A tyrosine in a loop, directly after an arginine, was the most distinctive residue of the site on bacterial ribosome-binding factor A. The site also took in helical surfaces and a short strand, and the starting design was a helical minibinder of 68 residues. All structures and binding outcomes here were computed predictions, not measurements.

Target sequence: MRSKRLERVSDVMIAEISRILLRKVKDPRVRYVTVTDVEISKDLKSATVFFSVFDDKLDKEDVLSGLNHAAGFIHKELFHALDIRTIPSLSFKIDPSIEYGAHIQKLLNTIQEGKKEDEKGEP

Starting binder: SEREHERRMSLRLQVILAFGAARRAEPGEYPRILAEFQRIRREMDPEDPFYALAAEMERRLERAIANQ

The binder's first helix ran from the target's Arg31 and Tyr32, past Leu22 and Ile14, to Asp11. Its third helix lay against the target's Phe54 and the stretch from Tyr100 to Ile111. Each variant was made by editing the baseline, meaning the best design up to that point.

## Variant 1: L53F+A64E

As a variant of the baseline, L53F+A64E was predicted to bind about equally well. In the binder's third helix, Phe53 kept the leucine's contacts with target Tyr100 and Ile104 but lost Leu108. Glu64 formed a salt bridge with target Lys115, while binder Arg60 lost its hydrogen bond to target Asn109. Gains and losses may have cancelled, and the starting design remained the baseline.

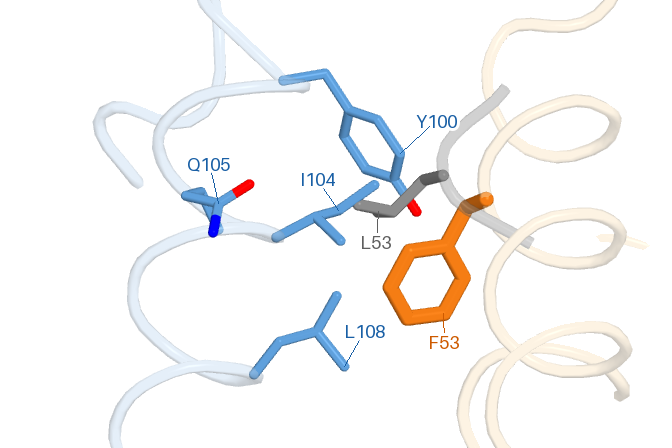
L53F near target Tyr100, Ile104 and Leu108, with the old side chain gray, the new one orange and target residues blue. Only one of the repeated predictions is pictured each time, with dashes for its possible hydrogen bonds; the text counts only contacts that most of the models share.

## Variant 2: H5D

Given H5D, the binder was expected to bind far worse. His5, in the first helix, had hydrogen-bonded to the backbone of target Arg31 and rested against both Arg31 and Tyr32. Asp5 kept only the tyrosine contact. A short carboxylate cannot donate a hydrogen bond and offers little packing surface, which probably explains the loss. His5 stayed.

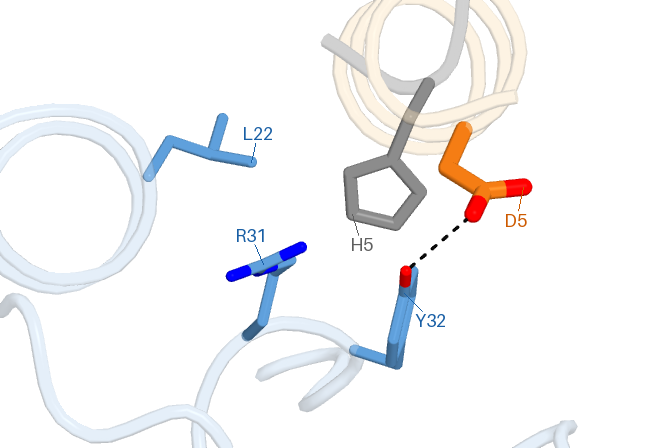
H5D beside target Leu22, Arg31 and Tyr32.

## Variant 3: L13Q+L17A+L53V

The combination L13Q+L17A+L53V greatly worsened predicted binding. Both first-helix leucines had covered target Ile14 and Ala15. Gln13 touched only target Ser18, and Ala17 had no lasting contact. Val53 left the target's Tyr100, Ile104 and Leu108, and the binder moved. Stripping away so much nonpolar contact was the likely cause, though no single edit could be blamed. None was kept.

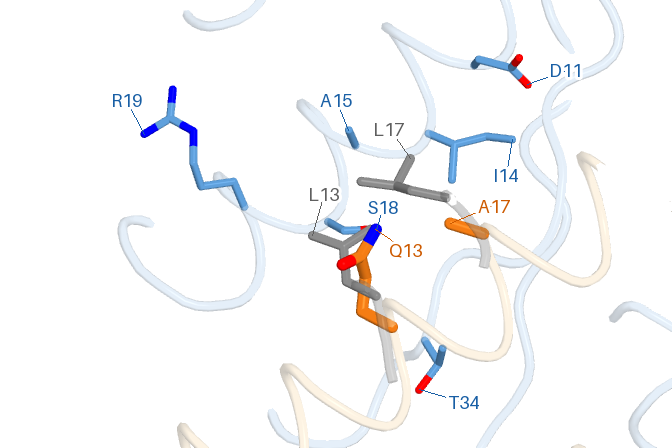
L13Q and L17A facing target Ile14, Ala15 and Ser18.

## Variant 4: M9Q

M9Q came out as an upgrade to predicted binding. Met9, in the first helix, had lain against target Leu22 and Tyr32. Gln9 kept Leu22, gave up Tyr32, and hydrogen-bonded to target Thr34 and the backbone of Val33. Glutamine has about the reach of methionine but ends in an amide, which seemed to suit this polar stretch of the target. The binder also settled differently, bringing its Arg12 onto target Thr34 and its Phe50 onto target Ile98. This variant became the baseline.

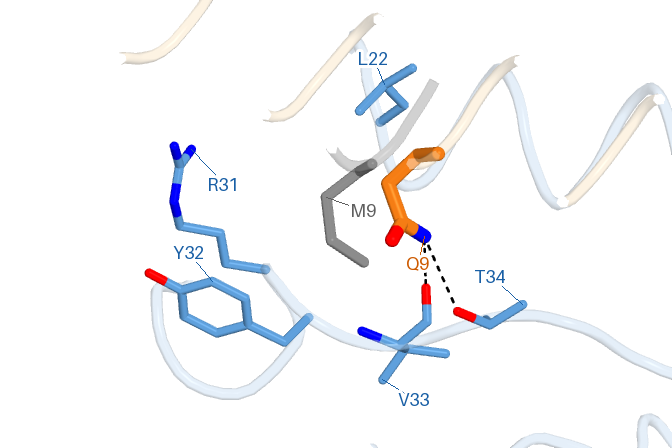
M9Q among target Leu22, Tyr32, Val33 and Thr34.

## Variant 5: R12Y+F50W

Relative to the new baseline, R12Y+F50W was a much weaker binder in the prediction. Tyr12 kept the arginine's packing against target Thr34 and Phe54 but not its hydrogen bond to Thr34. In the third helix, Trp50 traded target Thr34 and Phe54 for Thr36 and Ile104. Binder Gln9 also lost its bond to the target's Val33 backbone. The larger rings may have crowded this region, and the pair was dropped.

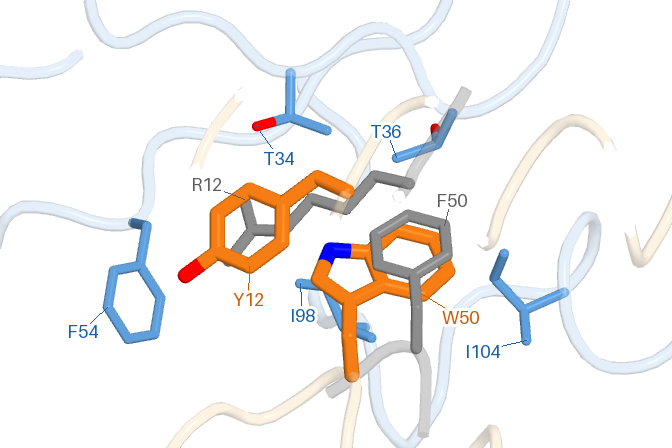
R12Y and F50W around target Thr34, Thr36, Phe54 and Ile98.

## Variant 6: R63K

With R63K, the binder was expected to bind much as before. Neither arginine nor lysine held a contact with the target from this position late in the third helix, and the charge was preserved. Binder Arg24 picked up a contact with target Glu7, to no evident benefit. The baseline was unchanged.

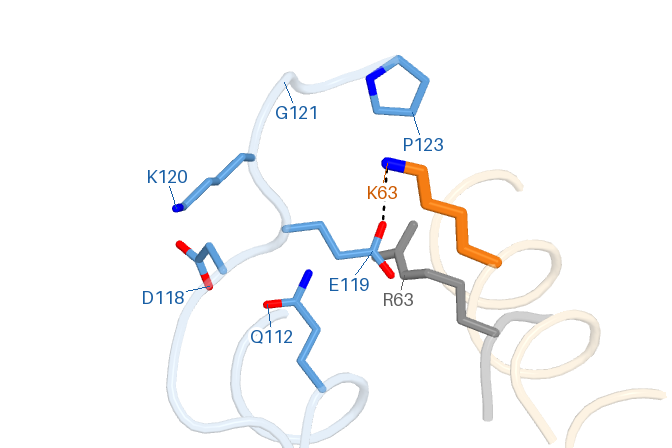
R63K with target Gln112, Asp118, Glu119 and Lys120.

## Variant 7: H5F

The edit H5F worsened predicted binding. Phe5 retained the packing against target Arg31 and Tyr32 and added Leu22, but could not hydrogen-bond to the Arg31 backbone. Both replacements for His5 had lost that bond, suggesting that it mattered. Phenylalanine probably cost less than aspartate because its ring preserved the packing. Histidine, which supplied both, was retained.

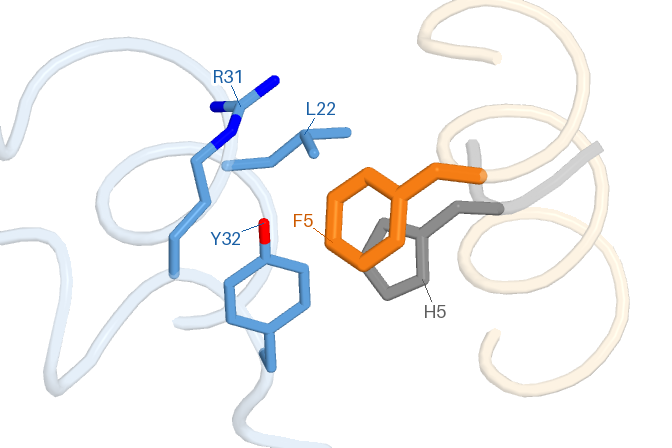
H5F against target Leu22, Arg31 and Tyr32.

## Variant 8: I16V+R24Q+Y30S

I16V+R24Q+Y30S amounted to a large downgrade in modelled binding. In the first helix, the shorter Val16 still reached target Thr36 but no longer Ile14, and neutral Gln24 touched target Glu7 in place of the arginine's salt bridge to Asp11. Position 30, in the second helix, had no persistent target contact either way. The binder shifted, and its Glu56 and Arg60 left target Leu108. The edits' separate effects were unresolved, and all were discarded.

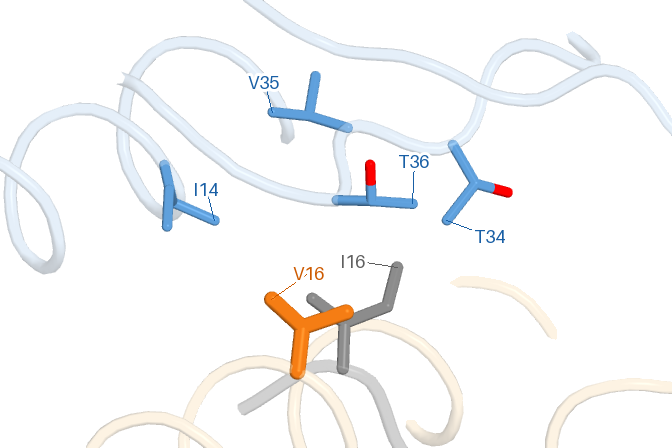
I16V near target Ile14, Thr34 and Thr36.

## Variant 9: R63Q

R63Q was computed to be about as effective a binder as the baseline. Gln63 stayed clear of the target, as arginine had, so the charge at this position appeared unimportant. Small gains elsewhere, including a restored hydrogen bond from binder Arg60 to target Asn109, made no clear difference. The edit was not carried forward.

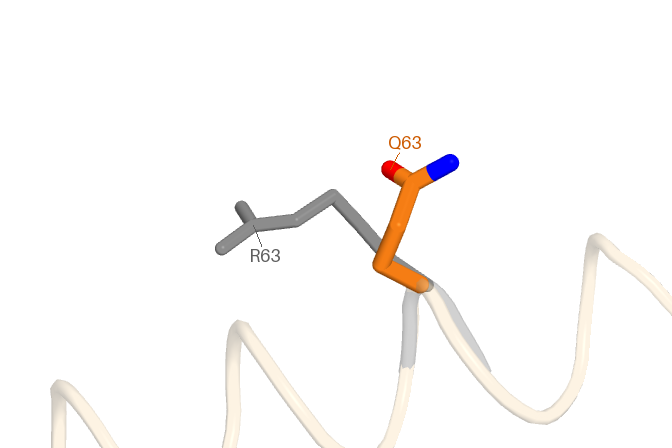
R63Q, with the old binder laid onto the new pose and no target residue near enough to draw.

## Variant 10: R60Y

When given R60Y, the binder was predicted to bind essentially no differently. Tyr60, in the third helix, leaned on target Leu108 just as arginine had, so either a long side chain or a ring apparently served. Nearby, binder Glu56 moved from target Leu108 to Ile104. Arg60 stayed in the baseline.

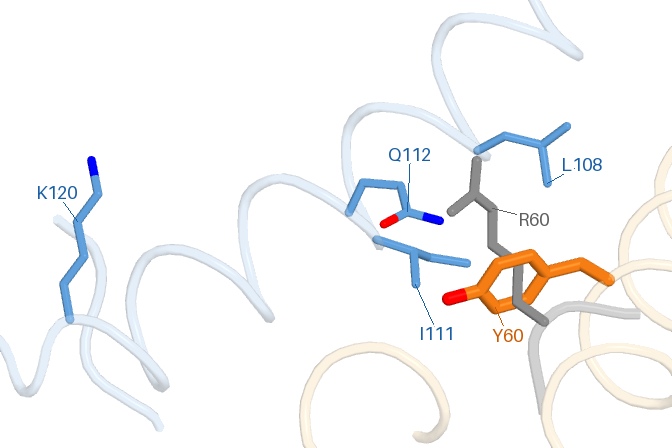
R60Y beside target Leu108, Ile111 and Gln112.

## Variant 11: E6K+R23L+Y30L

The set E6K+R23L+Y30L sharply reduced predicted binding. Lys6 reversed a charge in the first helix but still touched target Leu22. Binder Arg23 had only grazed the target's acidic Glu7 and Asp11, whereas Leu23 lay against target Ile111. Position 30 remained out of contact. The binder moved, losing the bond from its Gln9 to target Thr34 and the contact of its Ile16 with target Ile14. Less favorable charge pairing may have contributed, but no edit was isolated and none was kept.

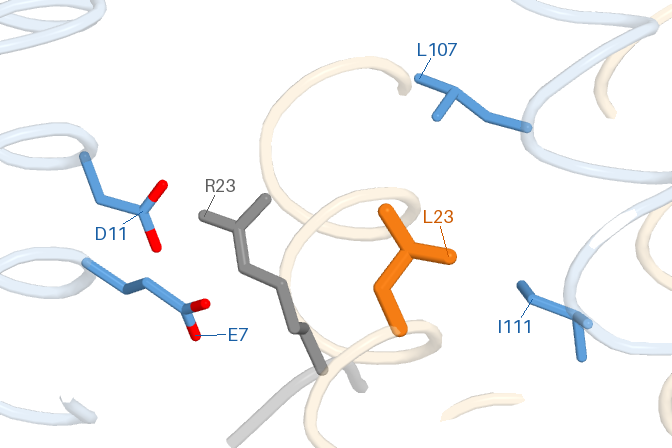
R23L with target Glu7, Asp11, Leu107 and Ile111.

## Variant 12: G20R+R41L+F50L

G20R+R41L+F50L counted as an upgrade to modelled binding. Gly20, in the first helix, had scarcely reached target Asp11. Arg20 formed salt bridges with target Glu7, Asp11 and Asp37 and lay against Ile14. Leu41, in the second helix, was away from the target, and Leu50 kept target Phe54 while releasing Thr34 and Ile98. Binder Gln9 and Arg12 lost their hydrogen bonds to target Thr34.

A long cation reaching an acidic cluster was the most plausible source of the gain, although G20R was never tested alone. All three edits entered the baseline.

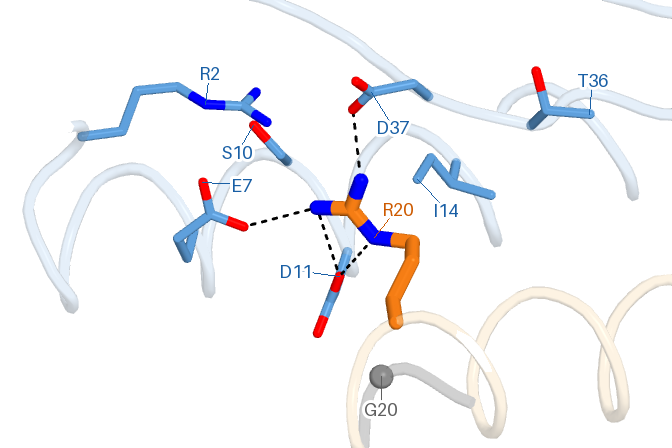
G20R among target Glu7, Asp11, Ile14 and Asp37.

## Variant 13: R20P+R60K

Against that baseline, R20P+R60K was predicted to be a far weaker binder. Pro20 lost all of the arginine's salt bridges and its contact with target Ile14, and proline also tends to disrupt a helix. Lys60 gave up only a glancing contact with target Ile111. Position 20 therefore probably dominated, though lost charge and helix distortion could not be separated. Both arginines stayed.

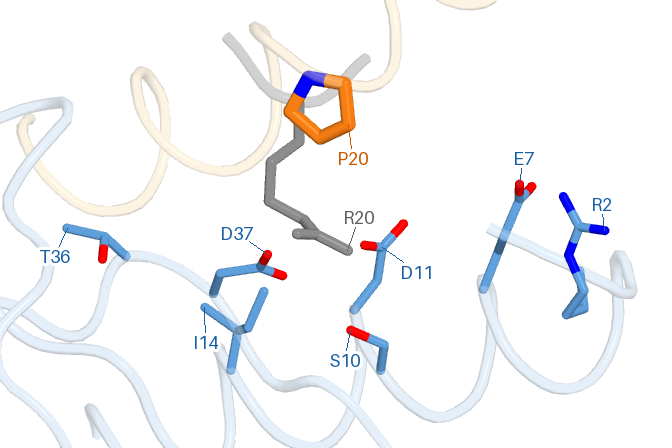
R20P facing target Glu7, Asp11, Ile14 and Asp37.

## Variant 14: E4A+I40L

With E4A+I40L, the binder was expected to perform about the same. Position 4 in the first helix and position 40 in the second made no lasting target contact before or after. Alanine and leucine both suit helices, so the fold was probably undisturbed. The baseline stood.

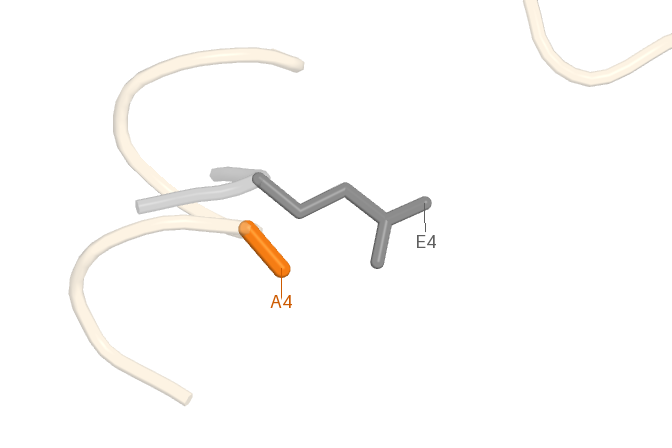
E4A, with no target residue close enough to be shown.

## Variant 15: R24I

The edit R24I left predicted binding roughly where it was. At the end of the first helix, Arg24 had formed salt bridges with target Glu7 and Asp11, while Ile24 merely packed against Glu7. The bridges may have been dispensable because binder Arg20 already engaged the same acids. The baseline kept Arg24.

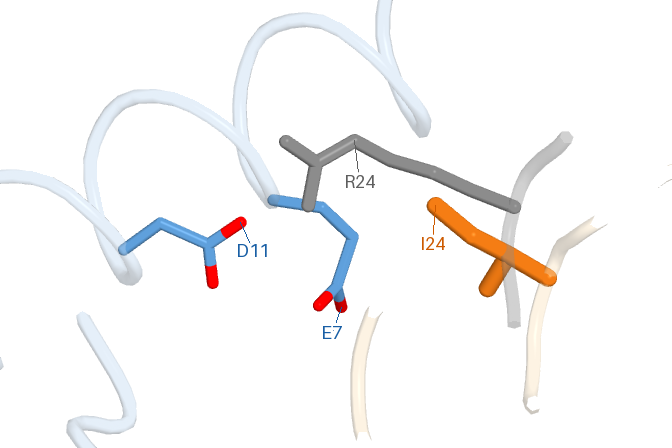
R24I next to target Glu7 and Asp11.

## Variant 16: G28E+M57Q

G28E+M57Q registered as an upgrade to computed binding. Neither position 28 in the second helix nor position 57 in the third held a target contact before or after, so their own contacts did not explain the result. The binder did shift: its Arg23 formed a salt bridge with target Glu7, its Leu53 met target Ala102, and its Glu56 met target Gln105. The effect was presumably indirect, and the pair joined the baseline.

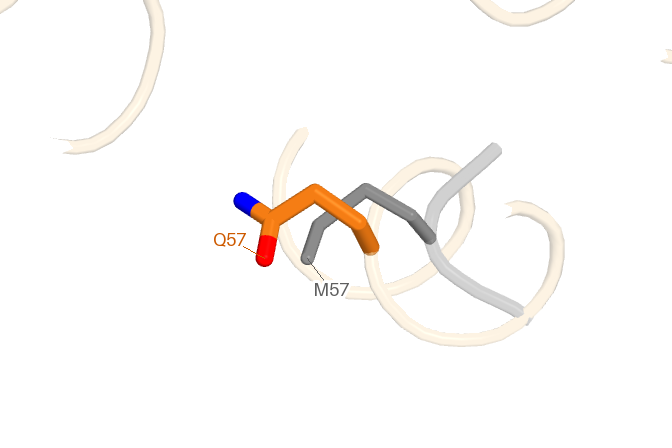
M57Q, with no target residue within drawing range.

## Variant 17: E6N+R23G+L50T

As a variant of that baseline, E6N+R23G+L50T was predicted to bind much more weakly. Asn6 still touched target Leu22 and Thr50 still touched target Phe54, but Gly23 lost the salt bridge to target Glu7. The binder moved, pulling its Leu53 and Glu56 away from target Gly101, Ala102 and Gln105. The missing bridge, glycine's flexibility or threonine's smaller nonpolar surface could each have contributed. The edits were dropped.

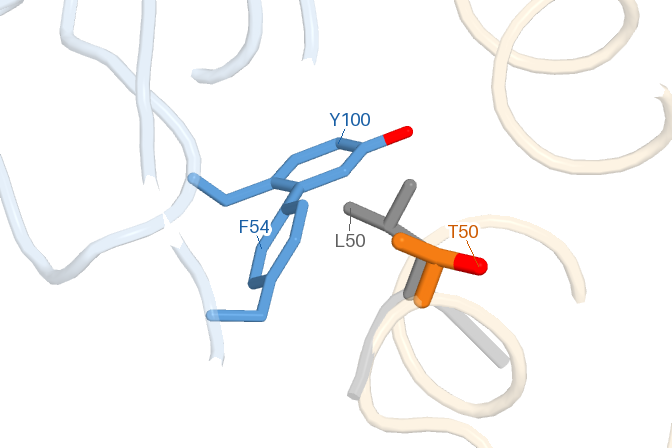
L50T near target Phe54 and Tyr100, with the old binder superimposed on the new pose.

## What the target favored

The best design was variant 16, carrying M9Q+G20R+G28E+R41L+F50L+M57Q. It was predicted to bind far better than the start, with a confidently modelled interface.

Final binder: SEREHERRQSLRLQVILAFRAARRAEPEEYPRILAEFQRILREMDPEDPLYALAAEQERRLERAIANQ

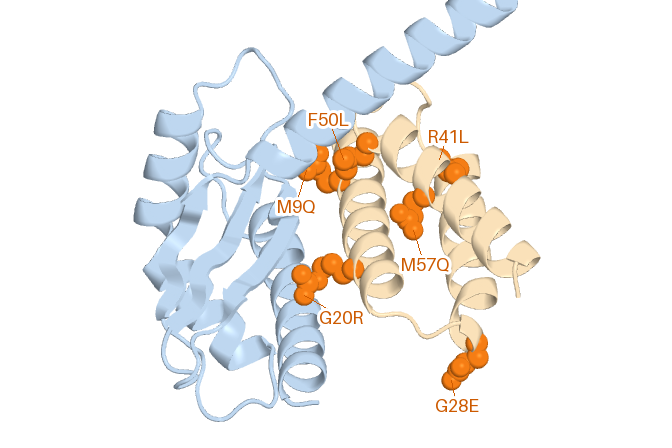
The final complex, with the target pale blue, the binder pale orange and side chains that differ from the start as orange spheres.

The predictions favored an interface carried mainly by the binder's first helix. At one end, Glu2 paired with target Arg31, His5 combined ring packing with a bond to the Arg31 backbone, and Gln9 supplied an amide for the target's Val33 backbone. In the middle, Leu13, Ile16 and Leu17 laid nonpolar side chains over target Ile14, Ala15, Thr34 and Thr36. At the other end, Arg20 reached the target's Glu7, Asp11 and Asp37, supported by binder Arg23, while Arg24 was replaceable.

In the third helix, Leu50 and Leu53 added nonpolar contact with target Phe54, Gly101 and Ala102. Binder positions 4, 40, 60 and 63 tolerated the edits tried. The predictions argued against losing the hydrogen bond at position 5 and, less certainly because the edits came in groups, against shrinking the central nonpolar residues, enlarging positions 12 and 50 together, or removing the arginines at 20 and 23, particularly for proline or glycine.